# Replacements in a nanobody designed against a Pseudomonas DUF1652 domain-containing protein

Target, the DUF1652 domain-containing protein: MYSKPDIQRILETAFLPSKCECVVSGNDSFSVKLINPASGDIELYVAAISWSELSTSRSIAKLVLSLKEQRDLMGKMELSMKRLG

Starting nanobody, numbered sequentially along the chain: QVQLQESGGGLVQAGGSLRLSCAASGRDVKIPAFGWFRQAPGKEREFVAAIGRSEDVTKYVDSVKGRFTISRDNSKNTVYLEMNSLKPEDTAVYYCGAIEENKRPGGGRHLKYYWGQGTQVTVSS

Here is the predicted structure of the unmutated complex.
Amino acid sequence: MYSKPDIQRILETAFLPSKCECVVSGNDSFSVKLINPASGDIELYVAAISWSELSTSRSIAKLVLSLKEQRDLMGKMELSMKRLG
Amino acid sequence: QVQLQESGGGLVQAGGSLRLSCAASGRDVKIPAFGWFRQAPGKEREFVAAIGRSEDVTKYVDSVKGRFTISRDNSKNTVYLEMNSLKPEDTAVYYCGAIEENKRPGGGRHLKYYWGQGTQVTVSS
């Protein structure tokens, strides 16, 4: 089982070079903000993630992969506007 | 094929509000991401906001943070942009965008990009 500080450390290192800010947002939830370190732009914001859903290394890995996928999709959408046909 | 139809644009005074809608129609497909973009006269199209598979995953351009809210209704395959505290510099044609995802038989994923025709938003001083 991972402590909340351990989960935060894992998340904050999983997205480098992007900055990951984890902020407690309720009794048992937190939010994640991924930030481009060069521009300061927010790459992704995720509200209301439940600590209780992150009880195993597998569940933490799934969250990380999901957020990376969603960041990638949003980036691709942004780029595709230049290729609007 | 996915078709996107924007609605909700119009003329509003500065400080006012508008709510844009964009409905995705077509076959039963997966849309992991919607976005809103805008283009003012003489300028390049710029990103406004995007939303992921759930309402909890969002991204906004800095100039609209705190004023605009993106949301989606997955049962209707519809994305919304609630625009508050509108400024004349928000005047633009607003375009809805969507990504369709299909899994390939051999693994990986196949992405297609769709764009609406646009809806005019005009904010007068």

All structures and binding effects here are computer predictions, not measurements.

## Y113H

Y113H is predicted to impair binding. The binder's Y113, in CDR3, rests against K76 and S80 on a target helix. Histidine is smaller and more polar and may cover that surface less well, but the mutant has no reliable pose in which to check this. The starting design is kept.

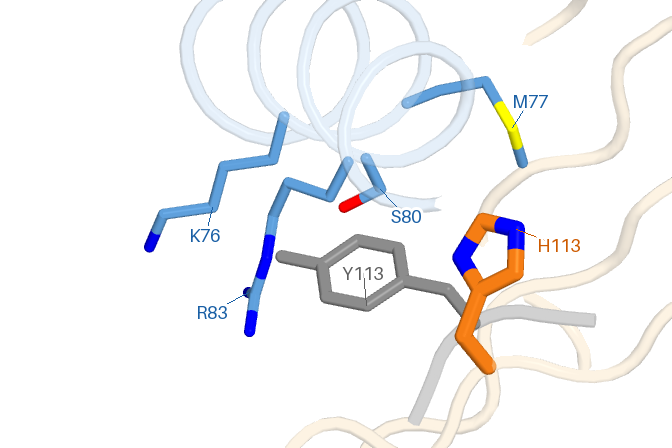
Y113H near target K76, M77, S80 and R83, with the old side chain gray, the new one orange and target residues blue. Throughout, dashed lines are the polar contacts of just the one model drawn; the description keeps to bonds found in a majority of the models.

## A33Y/V57W/I99M

The A33Y/V57W/I99M mutant is expected to be far less able to bind the target. In CDR1, A33 only grazes target M77. In CDR2, V57 nestles against target L44, V46 and Q70, while I99 in CDR3 meets target L73 and M77. The new rings may crowd the interface, though the uncertain placement prevents blaming any one replacement. All are dropped.

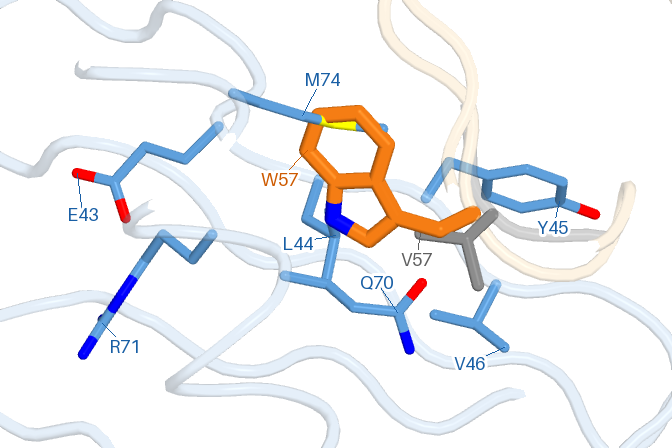
V57W, overlaid on the earlier pose, near target L44, V46, Q70 and M74.

## A50L/I51F/A98W

In the A50L/I51F/A98W mutant, the binder's predicted hold on the target is much weaker. In CDR2, A50 lies against target M74 and I51 brushes it, while A98 in CDR3 just reaches target M77. The enlarged set yields no dependable complex and is discarded. A light contact need not mean there is room to fill.

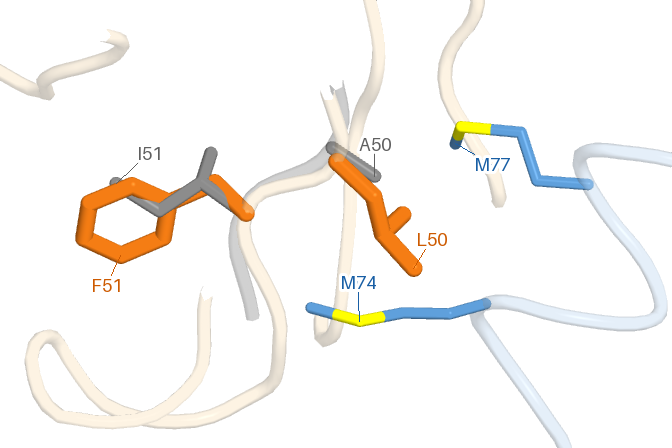
A50L/I51F, overlaid on the earlier pose, with target M74 and M77.

## A50H/T58I/K59W

A50H/T58I/K59W is predicted to impair binding severely. In the binder's CDR2, A50 contacts target M74, T58 forms a backbone hydrogen bond with target Y45, and K59 leans on target E43 while forming a salt bridge with E78. Tryptophan cannot supply that bridge, one possible cost among several in a mutant whose position is unresolved. The starting design stays.

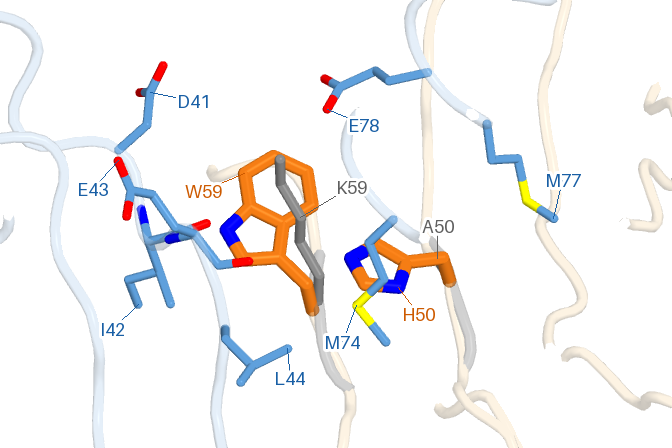
K59W and A50H, overlaid on the earlier pose, near target E43, M74 and E78.

## G35V/R53Y/L111W

The G35V/R53Y/L111W mutant is expected to be much less able to bind. In CDR1, G35 skims target M77. In CDR2, R53 forms a salt bridge with target E69 and a backbone hydrogen bond involving Q70, while L111 in CDR3 touches target L73 and K76. Lost charge or added bulk could be responsible, but no trustworthy pose emerges to distinguish them. None is retained.

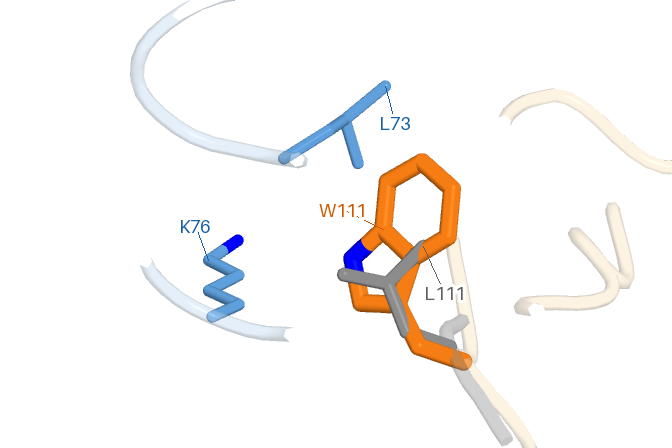
L111W beside target L73 and K76.

## G35F

With G35F, the binder's modelled hold is weaker. Glycine has no side chain, and its faint contact with target M77 may reflect space left for the methionine. A phenyl ring could intrude there, although the mutant's contacts are uncertain. G35 stays.

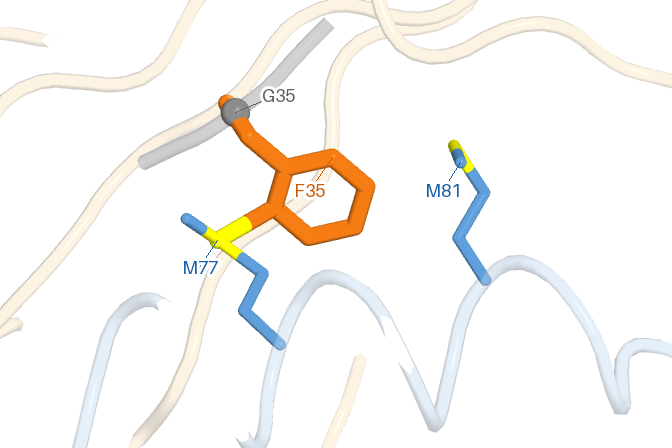
G35F near target M77 and M81.

## G52S

G52S is predicted to harm binding greatly. The binder's G52, in CDR2, lightly touches target Q70 and M74, and the mutant cannot be placed with confidence. Such slight contacts do not explain so large an effect. Perhaps the loop needs a backbone shape that glycine allows, or even serine takes too much room. G52 is kept.

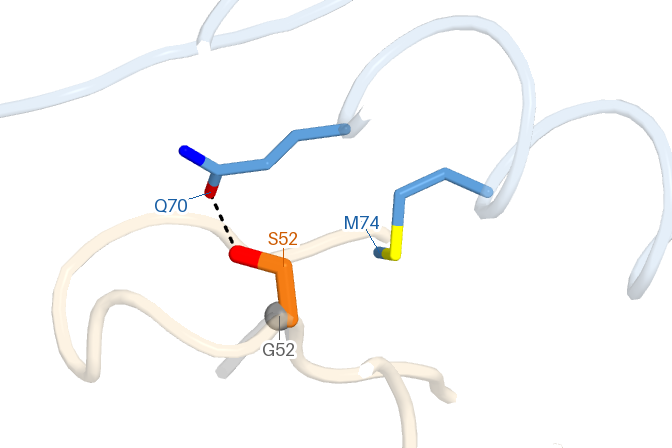
G52S near target Q70 and M74.

## F34N

The F34N mutant is expected to be less able to bind. F34, in CDR1, hardly meets target M77, and no firm pose is found with asparagine. This position usually faces a nanobody's core, so a polar replacement may unsettle the fold beneath the binding surface. It is set aside.

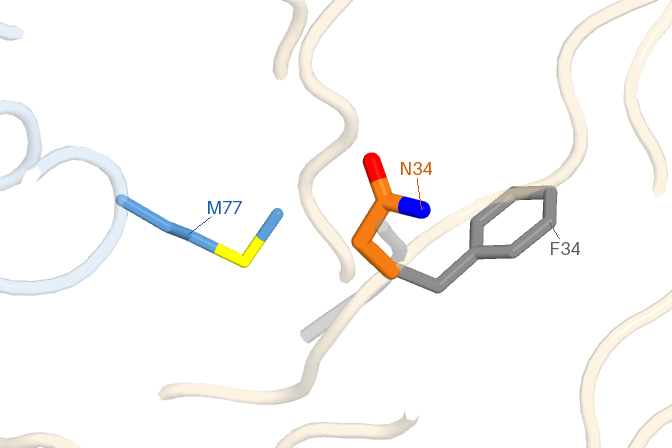
F34N, overlaid on the earlier pose, with target M77.

## A33W

With A33W, the computed hold on the target is weaker. The binder's alanine makes only glancing contact with target M77, yet the largest side chain gives no settled complex. Together with the earlier mutant containing A33Y, this suggests that a ring is too big here. The starting design remains the best design so far.

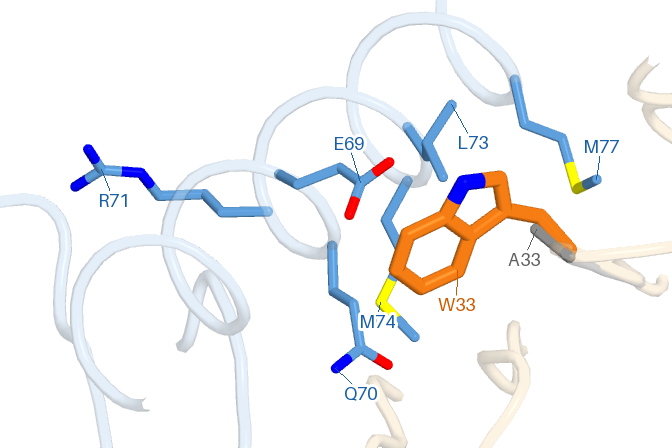
A33W, overlaid on the earlier pose, near target Q70, L73, M74 and M77.

## D56S

D56S is predicted to improve binding. Both aspartate and serine at this CDR2 position form a backbone-to-backbone hydrogen bond with target A47, so the contacts do not explain the gain. A small, neutral side chain may sit more easily beside alanine, which offers no partner for a charge. This mutant becomes the best design so far.

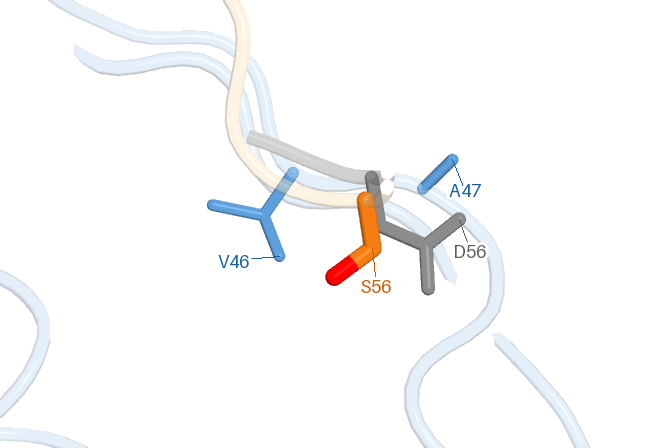
D56S beside target V46 and A47.

## I99V/E101R/L111E

The I99V/E101R/L111E mutant is expected to be better able to bind. In CDR3, V99 keeps isoleucine's contacts with target L73 and M77. The binder's E101 sat near the similarly charged target E69, whereas R101 forms a salt bridge with target D72 and lies along L73. At binder position 111, leucine's contact with target L73 gives way to a glutamate that rests on target K76 and forms a salt bridge with it.

There are costs: R101 is near the positive target K76, E111 is near the negative target D72, and the binder's R109 loses its bridge to target E69. Better charge pairing overall is a plausible explanation, though no replacement is tested alone. All three join D56S in the best design so far.

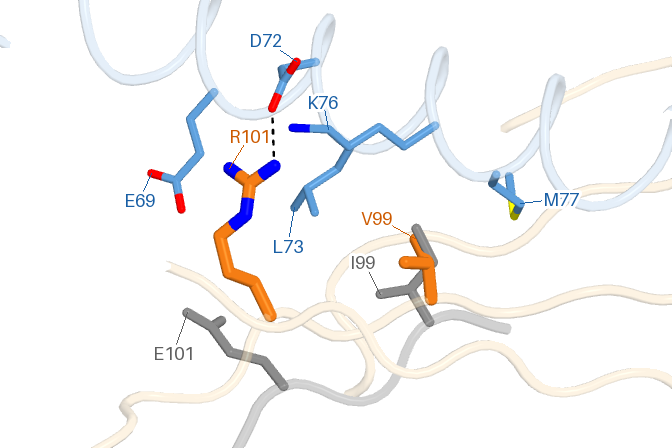
E101R and I99V with target E69, D72, L73, K76 and M77.

## K30S/S56G/E111L

In the K30S/S56G/E111L mutant, the predicted hold is far weaker. K30, in CDR1, has no lasting target contact. Glycine at binder position 56 could loosen the backbone that bonds to target A47, and restoring L111 removes the charge that pairs with target K76. These remain guesses because the complex is poorly defined. The set is dropped.

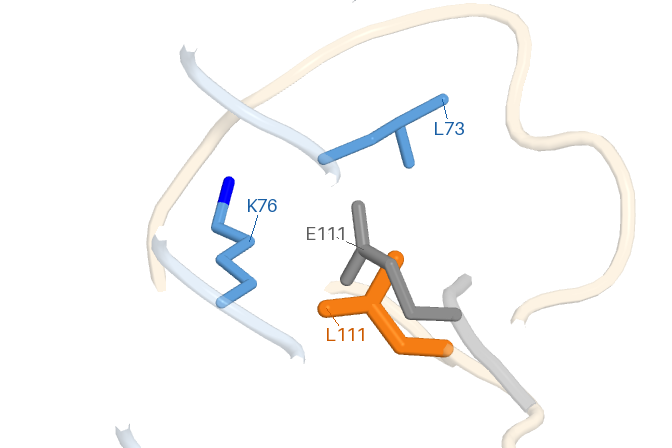
E111L, overlaid on the earlier pose, near target L73 and K76.

## K30S

K30S alone is predicted to make no appreciable difference to binding. Neither lysine nor serine here engages the target steadily. The previous mutant's loss therefore more likely comes from S56G, E111L or their combination. K30 is retained.

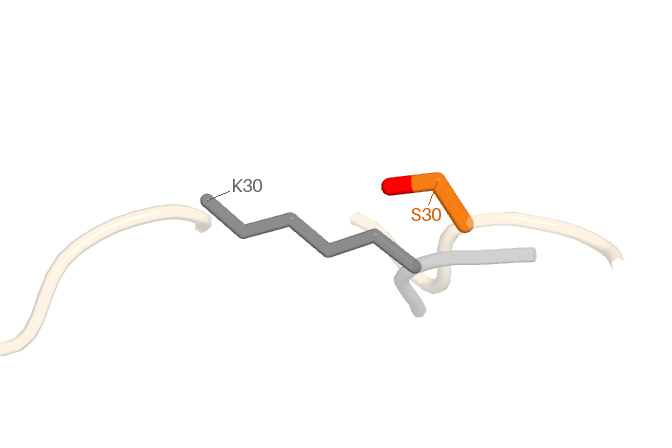
K30S, with no target residue close enough to be drawn.

## R53V/V57F/T58I

The R53V/V57F/T58I mutant is expected to be far less able to bind. In the best design so far, the binder's R53 only brushes target Q70, V57 fits against target L44, V46 and Q70, and T58 pairs its backbone with target Y45. The mutant has no convincing pose and is discarded. As with V57W, a ring at position 57 may disturb the strand pairing, but neither ring is tested alone.

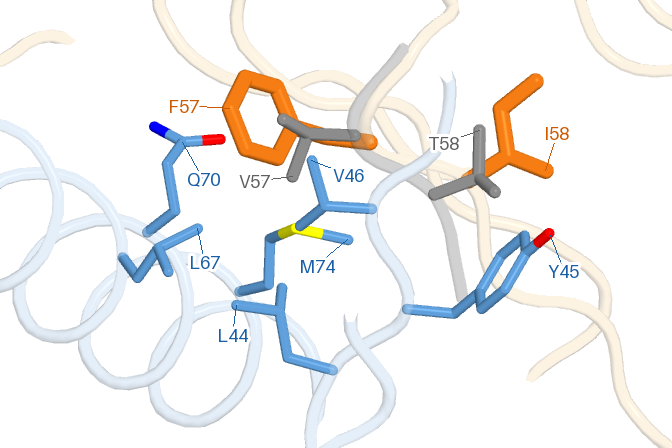
V57F/T58I near target L44, Y45, V46 and Q70.

## A33V

With A33V, the binder's modelled hold is stronger. Where alanine only grazed target M77, valine sits against L73, M74 and M77, and the binder's R53 also settles against target Q70. A compact, branched side chain appears to fill a hydrophobic space that alanine underfills and tryptophan overfills. A33V is added to the best design so far.

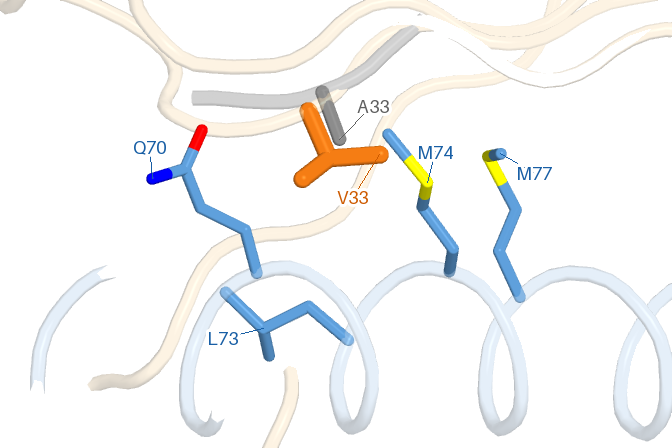
A33V with target Q70, L73, M74 and M77.

## G35H/S56D/V99L

G35H/S56D/V99L is predicted to impair binding sharply. The binder's H35 reaches target M77 and M81, beyond glycine's light touch. D56 keeps the backbone bond to target A47 but loses the close packing that serine now has there, and L99 keeps target L73 but loses M77.

In the binder's framework, F37 trades target M77 and E78 for L84, and R45 gains hydrogen bonds to the backbone of target M81 and L84. The binder's R53 loses its packing against target Q70. The new contacts seem to reflect a shifted, poorer fit, and the set is not kept.

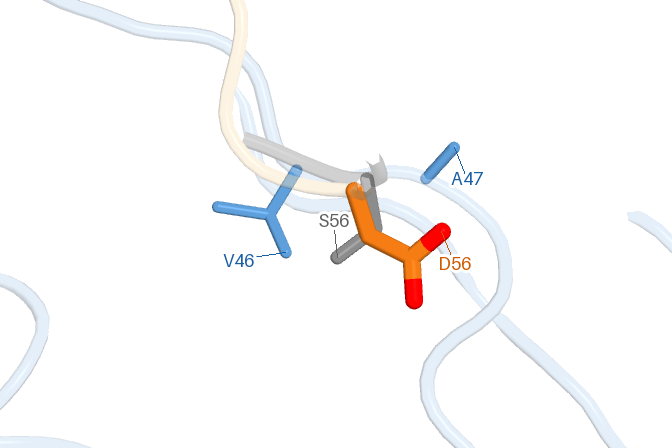
S56D beside target V46 and A47.

## P32F/E111T/K112S

The P32F/E111T/K112S mutant is expected to be much less able to bind. P32, in CDR1, rests on target L73. In CDR3, E111 pairs with target K76, while K112 has no persistent target contact. Losing proline's rigidity or glutamate's charge could matter, but the mutant's placement is too uncertain to tell. These replacements are dropped.

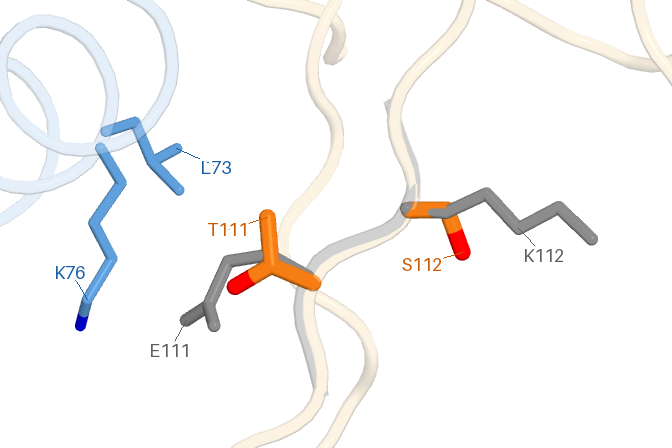
E111T/K112S, overlaid on the earlier pose, near target L73 and K76.

## Y113W

With Y113W, the computed hold is much weaker. Tryptophan touches target K76, M77 and S80, just as tyrosine now does, so the differences lie elsewhere. The binder's R45 gains target L84, and its F47 and A50 gain target M77. However, its F37 loses target E78 and M81, and its S56 loses the backbone bond to target A47. The larger ring may shift the whole nanobody. Y113 stays.

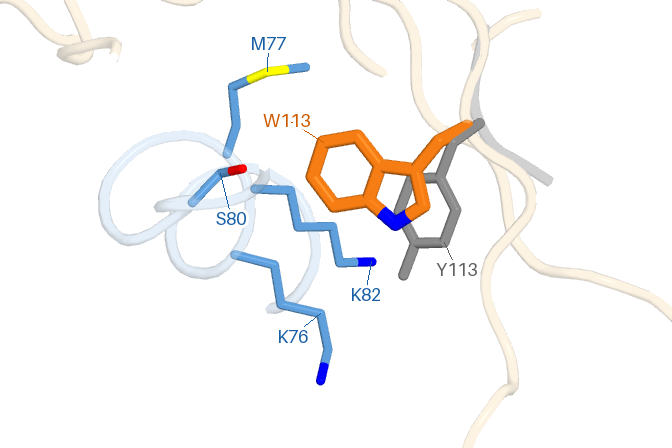
Y113W, with the old binder overlaid on the new pose, near target K76, M77 and S80.

## The resulting design

The best design overall carries A33V/D56S/I99V/E101R/L111E. It has a confidently modelled interface and is predicted to bind far better than the starting nanobody.

Final sequence: QVQLQESGGGLVQAGGSLRLSCAASGRDVKIPVFGWFRQAPGKEREFVAAIGRSESVTKYVDSVKGRFTISRDNSKNTVYLEMNSLKPEDTAVYYCGAVERNKRPGGGRHEKYYWGQGTQVTVSS

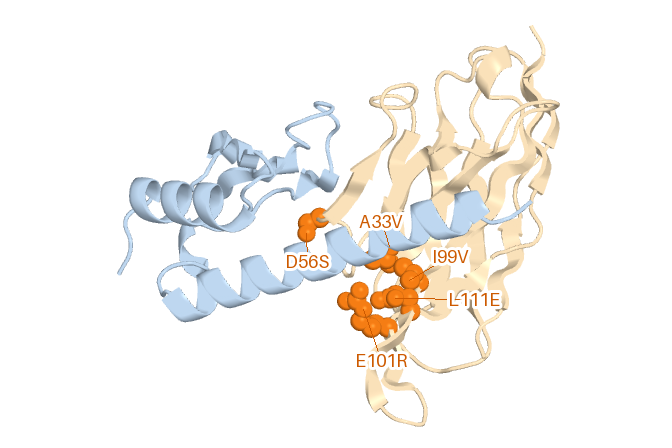
The whole final complex, with the target pale blue, the binder pale orange and side chains that differ from the start as orange spheres.

## What this target wants from a binder

The predictions favor compact hydrophobic side chains against the target's helical L73, M74 and M77, supplied by the binder's P32, V33, A50 and V99. Further along, they favor keeping the aromatic F37, F47, Y113 and W115, which together cover target K76, M77, E78, S80, M81 and L84. Tyrosine at position 113 fares better than histidine or tryptophan.

Along the target's strand and adjoining loop, the favored design pairs the backbones of binder T58 and S56 with target Y45 and A47. It uses a small, neutral side chain at position 56 and sets V57 against target L44 and V46. Around these contacts, complementary charges pair binder R53 with target E69, K59 with E78, R101 with D72 and E111 with K76.

The predictions argue against large rings at binder positions 33 and 35, serine in place of G52 and asparagine in place of F34. Adding bulk at several positions at once fares consistently poorly, so the modelled preference is for a modest, close fit that preserves the backbone pairing.